A leucine sits on a loop of the target, lincosamide nucleotidyltransferase Lnu(AN2), offering a greasy side chain among polar neighbors. The bacterial enzyme is paired here with a 77-residue helical minibinder. All structures and binding outcomes below come from computation, and none has been measured.

Target: MTKKETTNISDLFQVLDLLDNMKIQYWLDGGWGVDALYGKQTRTHRDIDIDFDAQYHDELLTLLQKKGYLIETDCYPNRIELHSEKLGYIDIHPFVLNSDGTSKQADLNGGWYEFQPDFFGTAVLEGRTIPCISLKAQKVFHTGYELRDKDIHDLAILERI

Starting binder: LSEAMQQRMLENQLAILRRNGFDEDAEDLYAEALERFFERVEEEGIELPSDAAVAIAFEKFFLGFLRRELRRRRARR

This is the structural model for those sequences.
């Protein structure tokens, strides 16, 4: 029996439907976020990456587990990584949202990453408007060393937007 | 890295290891992760010019290390 190792656009849209029904603030991040900014899928994706309002962490985690997701890696409060046999991998990232539009995310070292409001926006993917991190945010998140082939691919896509 | 920063990193990453069921081995696994991180930095000639760069690089290494340890535990069942 082969473990589901990819997420397709149907999987993505089912996950986004769950989040929309919860009526919580979230943003699509990661590789699917890059393709959303581009407007179509450009490569195979393993993970769906979701940034979300940290005050709803327990509710989101409970909903995902009820839908068949099992925790694979628990790095709370930085992130939790889950897998579903039906929907594949999801990585959820709690963000503490401030009233002025800034936000912060716990890192793995006991500190915080801080973000400006222009790191968040929307995109249209296959006719669906999706809250997602901005082009500026994606470019910032792709800086640094140890870029993988998919990171290099995504950077090339970001440059064409 | 300041002593305070090193202590926060240690405490946070031990808590993560314990959260993932490595309660009894957390300190040994953390020490192993540090040792393997610096071995890789030396072997690959990775330049880490500031304490912040070290912390960010180790954070990414630690996440990969944790994922590998969890896969090993699952494979032994």
């Amino acid at each position: 029996m082969t473990k589901k190792e990819t997420t397709n656009i149907s999987d993505l849209f089912q996950v986004l439907d769950l989040l929309d029904n919860m009526k919580i603030q979230y943003w699509l991040d990661g590789g699917w976020g890059v393709d959303a900014l581009y407007g179509k899928q450009t490569r195979t994706h393993r993970d769906i990456d979701i940034d979300f309002d940290a005050q709803y962490h327990d509710e989101l985690l409970t909903l995902l587990q009820k839908k068949g997701y099992l925790i694979e890696t628990d790095c709370y409060p930085n992130r939790i990584e889950l897998h579903s046999e039906k929907l594949g991998y999801i990585d959820i990232h709690p963000f503490v949202l401030n009233s002025d539009g800034t936000s912060k995310q716990a890192d793995l070292n006991g500190g915080w990453y801080e973000f400006q409001p222009d790191f968040f926006g929307t995109a249209v993917l296959e006719g669906r408007t999706i809250p997602c991190i901005s082009l500026k945010a994606q470019k910032v998140f792709h800086t640094g060393y140890e870029l993988r082939d998919k990171d290099i691919h995504d950077l090339a896509i970001l440059e064409r937007i | 890295l300041s002593e305070a920063m090193q202590q926060r990193m240690l405490e946070n990453q031990l808590a993560i290891l314990r959260r993932n069921g490595f309660d009894e081995d957390a300190e040994d696994l953390y020490a192993e992760a540090l040792e393997r991180f610096f071995e890789r930095v030396e072997e690959e000639g990775i330049e880490l010019p500031s304490d912040a760069a070290v912390a960010i690089a180790f954070e990414k290494f630690f996440l990969g290390f944790l994922r590998r340890e969890l896969r090993r535990r699952r494979a032994r069942r």

That leucine is L108. The site also includes the target's strand from E72 to C75, its charged R79, E81 and D91, and a loop bearing Y145. Each candidate makes its mutations in the working design, the best binder so far, and is compared with it.

## Candidate 1

The mutations are Q to Y at position 13 and L to I at position 63. In the binder's first helix, Q13 hydrogen-bonds to target N109 and the L108 backbone; in its third, L63 rests against target R79.

The pair is predicted to improve binding and becomes the working design. Y13 lies against target L108, I63 reaches C75 and L108 as well as R79, and binder R67 gains a salt bridge to target D91. Better hydrophobic cover around L108 may outweigh the lost hydrogen bonds, though neither mutation can take sole credit.

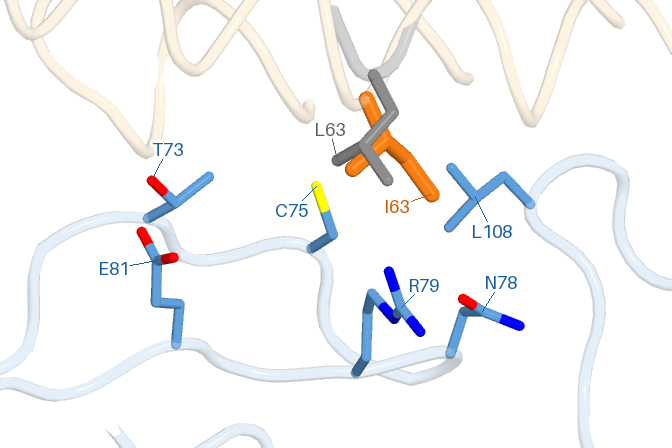
L to I at position 63 near target C75, R79 and L108, with the old side chain gray, the new one orange and target residues blue. In every panel, a dashed line is a polar contact in that particular model; the text goes by what most predictions agree on, which may be fewer bonds.

## Candidate 2

Next come I to L at position 16, which touches target L108, and I to K at position 46, a loop residue against target Y145.

Computed binding holds about level, so the working design stays. L16 shifts to target C75, while K46 keeps Y145 and hydrogen-bonds to the G144 backbone. Lysine's long carbon chain can plausibly stand in for isoleucine here.

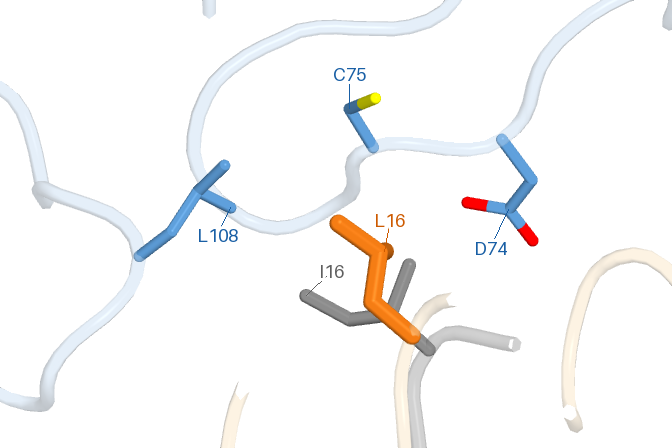
I to L at position 16, with target D74, C75 and L108.

## Candidate 3

Y to A at position 13 removes the ring lying on target L108. D to E at position 28 lengthens a second-helix residue with no steady target contact.

This candidate comes out far behind in the prediction. Neither new residue holds a contact, and uncovering L108 is the likelier cause, since position 28 is off the interface.

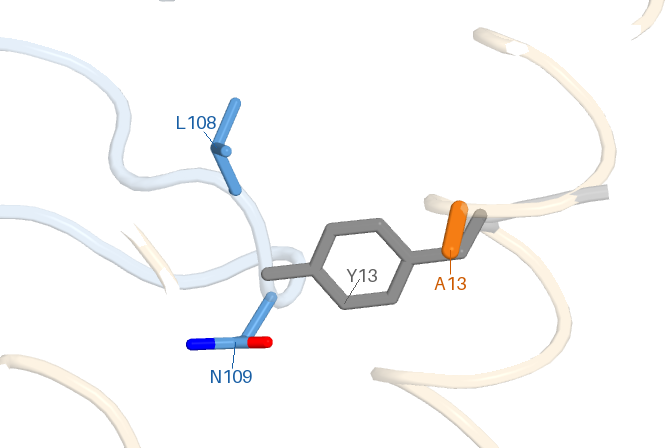
Y to A at position 13, beside target L108 and N109.

## Candidate 4

Here the mutations are N to K at position 20 and I to F at position 56. Binder N20 nestles against target D74 and hydrogen-bonds to its backbone; I56 grazes target Y113.

Computed binding goes down sharply. The complex cannot be placed reliably, so new contacts are unknown. Lysine may be too long for that backbone bond, or phenylalanine may crowd its neighbors.

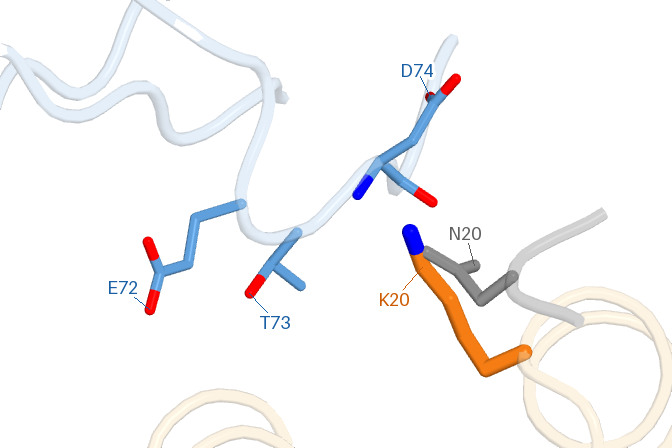
N to K at position 20, with target E72, T73 and D74.

## Candidate 5

N to V at position 20 replaces the amide bonded to target D74. R to I at position 74 replaces the binder's salt-bridge partner for target E72.

The pair is computed to be highly unfavorable, and its binding geometry is uncertain. Both new side chains are nonpolar, so neither could supply the original polar link to this acidic strand.

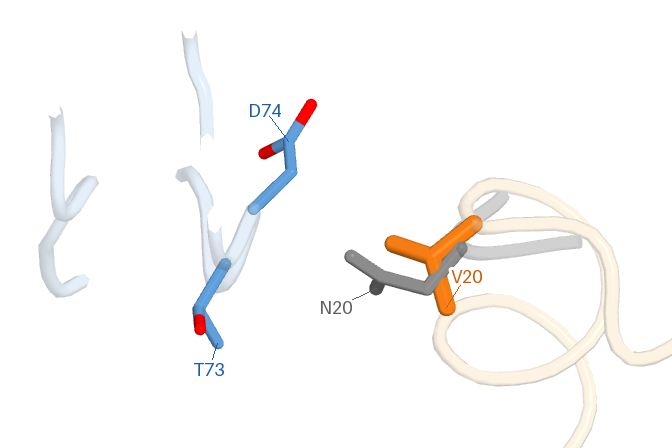
N to V at position 20, overlaid on the earlier pose near target T73 and D74.

## Candidate 6

This candidate combines R to F at position 40, which only brushes target E146, with I to Q at position 63, which sits against target C75, R79 and L108.

It is predicted to impair binding severely, with no dependable model of the complex. A polar amide probably suits that greasy patch poorly, although F40 may contribute.

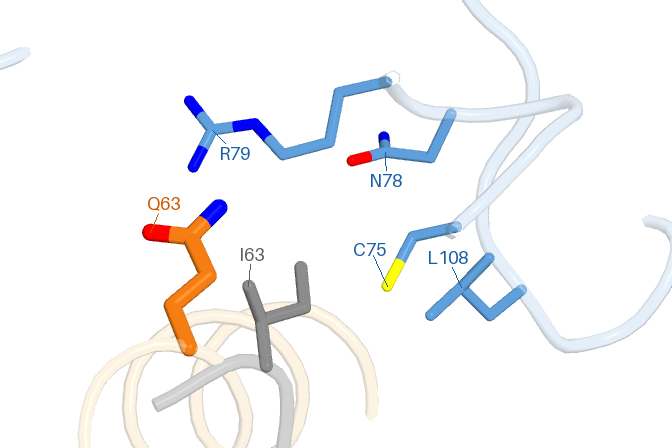
I to Q at position 63, overlaid on the earlier pose among target C75, R79 and L108.

## Candidate 7

Two side chains grow: N to Q at position 20, on target D74, and L to F at position 70, on target T73.

The candidate comes out behind in the prediction. Q20 hydrogen-bonds to the target backbone at E72 and D74, and F70 touches E72 and T73, but binder R19 no longer lies against D74. The extra bulk may disturb the fit along the strand; added contacts need not help.

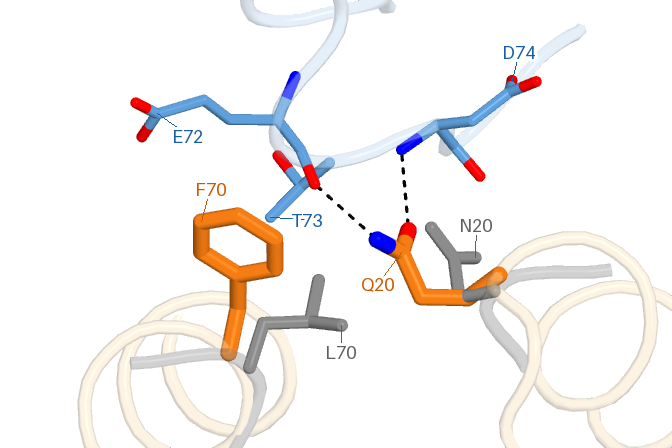
N to Q at position 20 and L to F at position 70, along target E72, T73 and D74.

## Candidate 8

The mutations are N to H at position 12 and R to D at position 67. Binder N12 hydrogen-bonds to the target's L108 backbone, and R67 forms salt bridges with target E81 and D91.

Predicted binding drops steeply. H12 rests on target N109 and G110, while D67 puts a negative charge beside E81. Trading attraction for repulsion is the most plausible explanation.

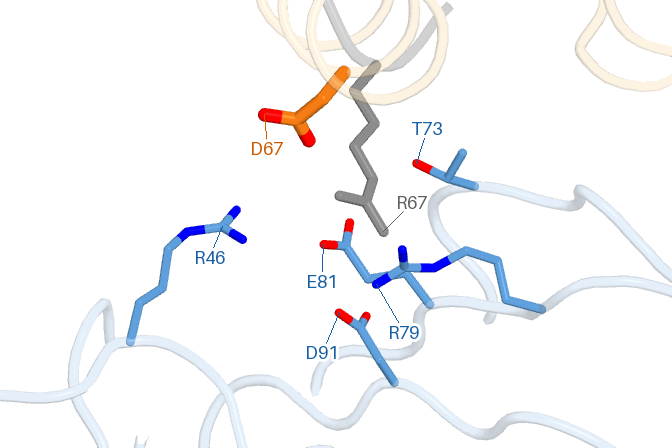
R to D at position 67, near target R79, E81 and D91.

## Candidate 9

R to K at position 19 and E to D at position 59 both preserve charge. Binder R19 pairs with target D74 and bonds to the Y76 backbone. E59 lies against target D107, L108 and Y113, hydrogen-bonding to Y113 and the L108 backbone.

Together they are computed to be unfavorable. K19 keeps its contacts and D59 its hydrogen bonds, but D59 loses the packing against D107 and Y113. Glutamate's extra length may therefore matter.

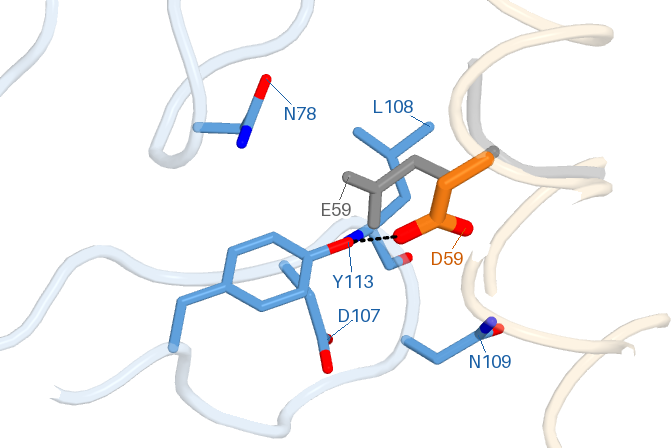
E to D at position 59, with target D107, L108 and Y113.

## Candidate 10

R to K at position 8 alters a residue that skims target N109, and L to H at position 66 alters one resting on target T73.

Computed binding goes down. K8 settles against target N109 and G110, but H66 makes only glancing contact, and binder R67 also leaves T73. Looser cover of that threonine could be responsible.

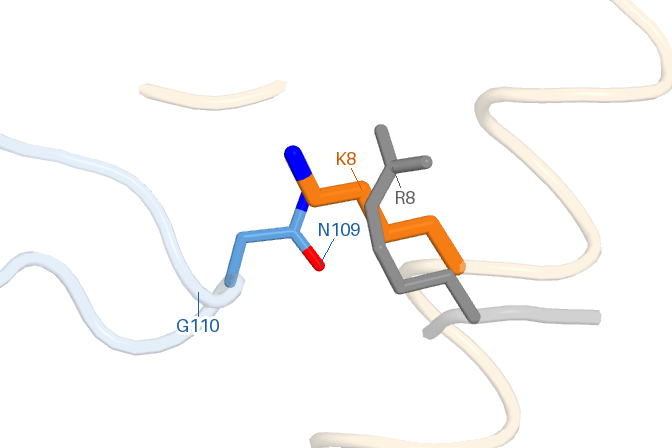
R to K at position 8, beside target N109 and G110.

## Candidate 11

Two side chains shrink: I to V at position 16, on target L108, and L to V at position 70, on target T73.

This pair comes out ahead in the prediction and is carried forward as the working design. V16 only lightly touches target D74, C75 and L108, and V70 moves to E72. The contacts do not explain the gain, though smaller residues might let the helices settle more comfortably.

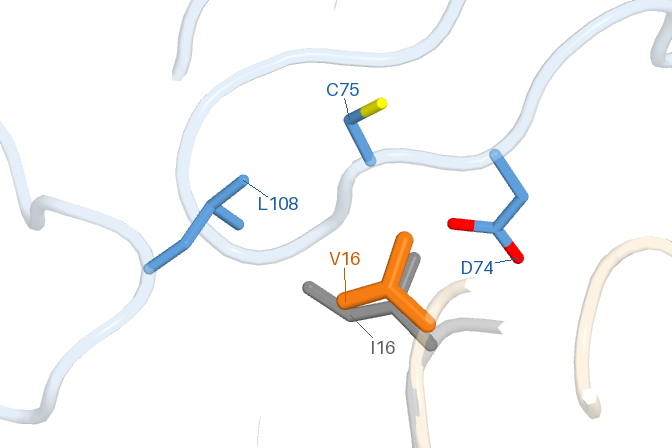
I to V at position 16, with target D74, C75 and L108.

## Candidate 12

N to Q at position 20 changes the link to target D74, and E to Y at position 59 changes the link to target L108 and Y113.

The prediction puts this candidate far behind and yields no trustworthy arrangement. Q20 still allowed a defined complex in candidate 7, which casts suspicion on fitting a bulky ring into glutamate's place.

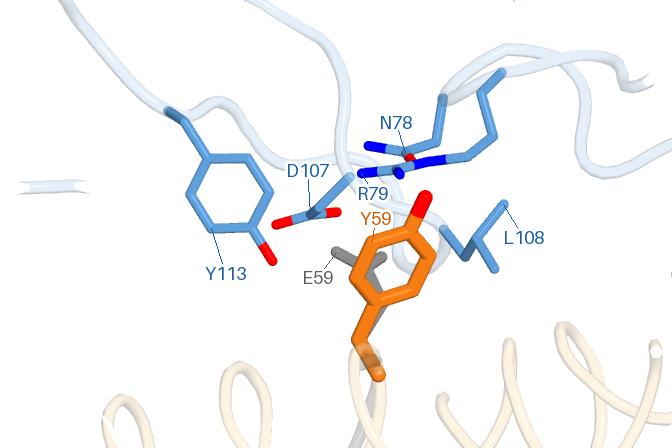
E to Y at position 59, overlaid on the earlier pose near target D107, L108 and Y113.

## Candidate 13

The mutations are N to H at position 20, beside target D74, and I to R at position 63, against target C75, R79 and L108.

They are predicted to impair binding greatly, and the binder's placement is unresolved. Arginine would bring positive charge toward target R79, while histidine may not reproduce asparagine's hydrogen bond.

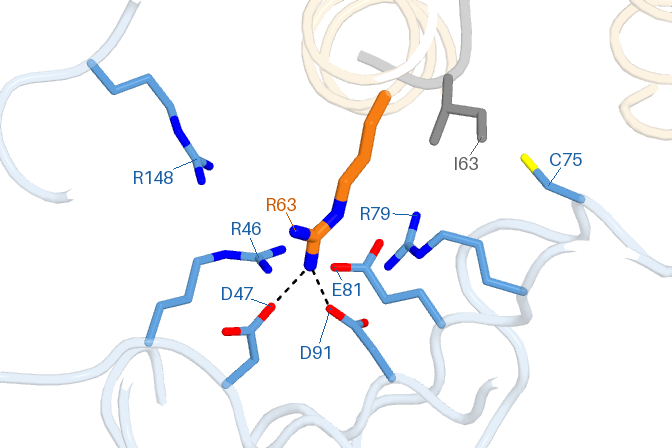
I to R at position 63, with target C75, R79, E81 and D91.

## Candidate 14

N to K at position 20, on target D74, now accompanies F to L at position 37, a second-helix residue at the fringe of target Y145.

Computed binding falls a long way, without a credible docked structure. K20 has now fared badly with different partners, suggesting that opposite charge near D74 cannot replace a well-placed backbone bond.

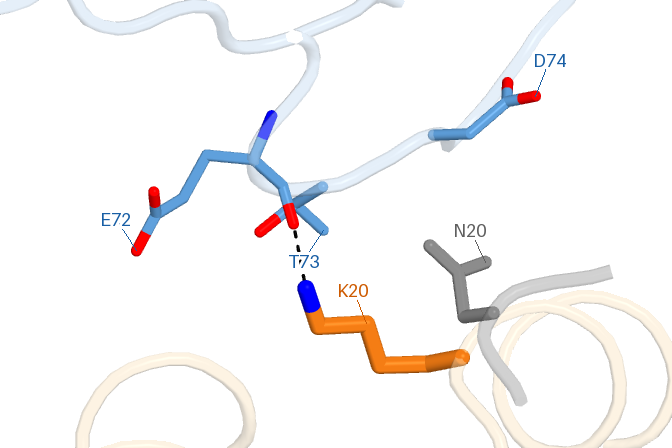
N to K at position 20, alongside target E72, T73 and D74.

## Candidate 15

E to G at position 59 and I to R at position 63 replace neighbors on the third helix that both touch target L108.

The result is computed to be strongly unfavorable, with the complex too uncertain to read. Glycine has no side chain for hydrogen bonding and tends to weaken helices, and arginine would again approach target R79.

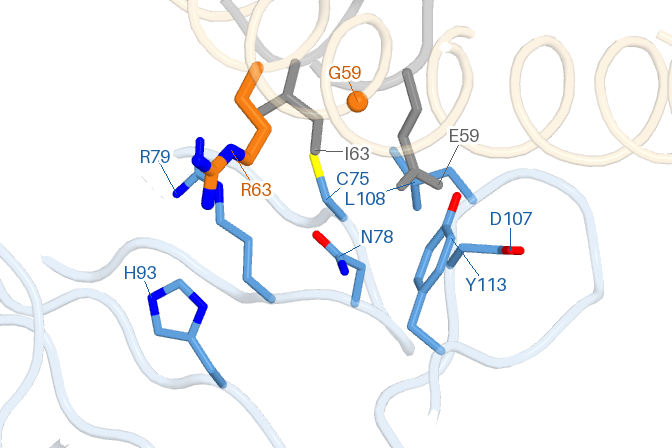
E to G at position 59 and I to R at position 63, near target R79, L108 and Y113.

## Candidate 16

This candidate makes F to R at position 61, which grazes target Y145 and E146, and F to V at position 62, which has no lasting target contact.

It lands far behind in the prediction. R61 gains a salt bridge to target E146 and V62 stays off the interface, so the contacts do not account for the loss. The phenylalanines may support the binder's own core.

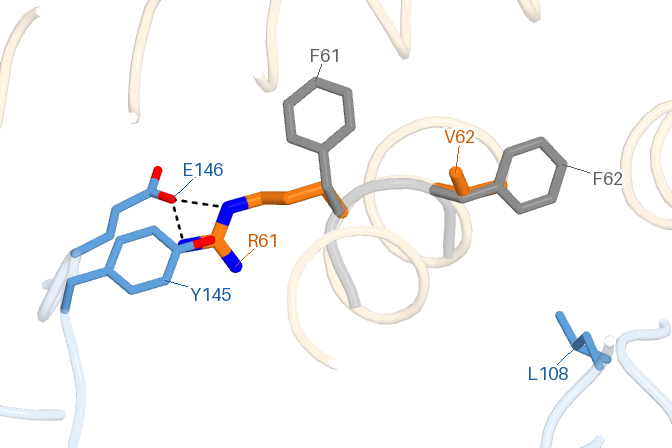
F to R at position 61 and F to V at position 62, with target L108, Y145 and E146.

## Candidate 17

E to M at position 59 replaces the hydrogen-bond partner of target Y113 and L108. I to D at position 63 replaces the residue against target C75, R79 and L108.

Predicted binding declines heavily, and no reliable pose emerges. Methionine cannot match glutamate's hydrogen bonds, and aspartate, despite R79 nearby, is probably ill suited to covering C75 and L108.

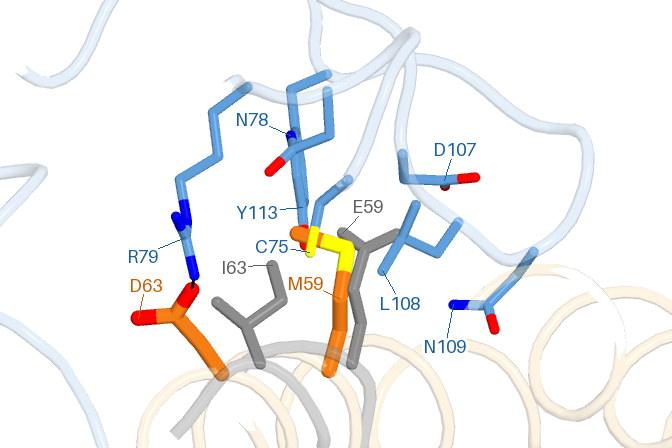
E to M at position 59 and I to D at position 63, among target C75, R79, L108 and Y113.

## Candidate 18

The mutations are R to H at position 8, which hydrogen-bonds to the target's N109 backbone, and I to Y at position 46, on target Y145.

Computed binding is essentially unchanged, and the working design is retained. H8 keeps the backbone bond, while Y46 stays on Y145 and bonds to the target's E146 backbone. As in candidate 2, position 46 seems tolerant.

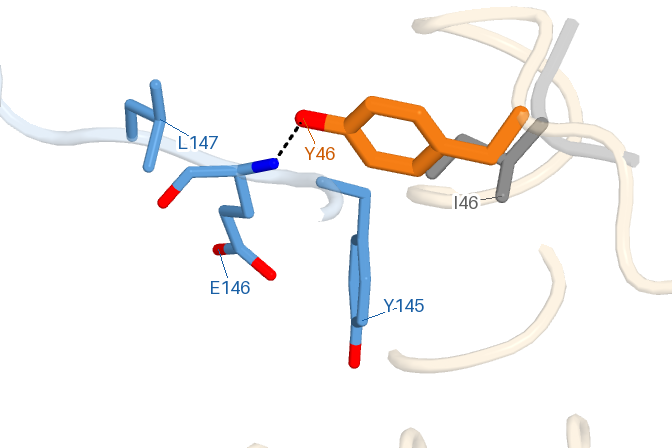
I to Y at position 46, with target Y145 and E146.

## What the target wants

The best design is candidate 11, carrying Y13, V16, I63 and V70. Its modelled interface is confident, and it is predicted to bind far better than the starting binder.

Final binder: LSEAMQQRMLENYLAVLRRNGFDEDAEDLYAEALERFFERVEEEGIELPSDAAVAIAFEKFFIGFLRREVRRRRARR

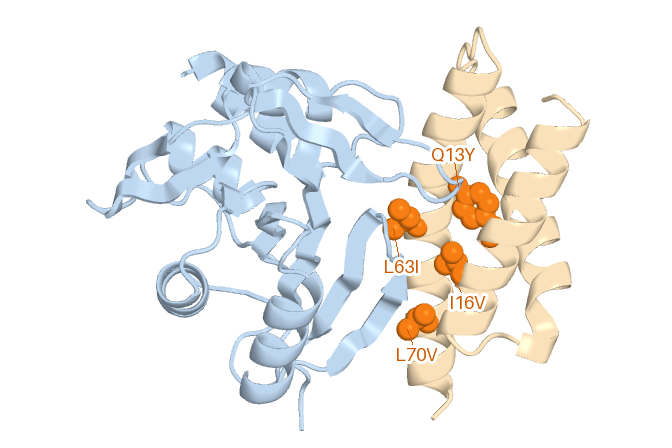
The final complex, with the target pale blue, the binder pale orange and side chains that differ from the start as orange spheres.

Because mutations came in pairs, preferences at single positions are inferences. The predictions favor hydrophobic cover for target L108, from an aromatic ring at binder position 13 and isoleucine at 63, with glutamate at 59 bonding to the L108 backbone and Y113. Along the target's strand, they favor asparagine at binder position 20 for the D74 backbone and leucine at 66 for T73. Arginines at binder positions 19, 67 and 74 meet the target's acids: D74, the E81 and D91 pair, and E72, respectively. Compact valines suit positions 16 and 70, while 46 accepts varied side chains that can lie on target Y145.

The predictions argue against polar or charged residues at binder position 63, an acid at 67, alanine at 13, and replacing N20 or E59, even with close relatives. They also favor keeping the binder's F61 and F62, although these hardly meet the target.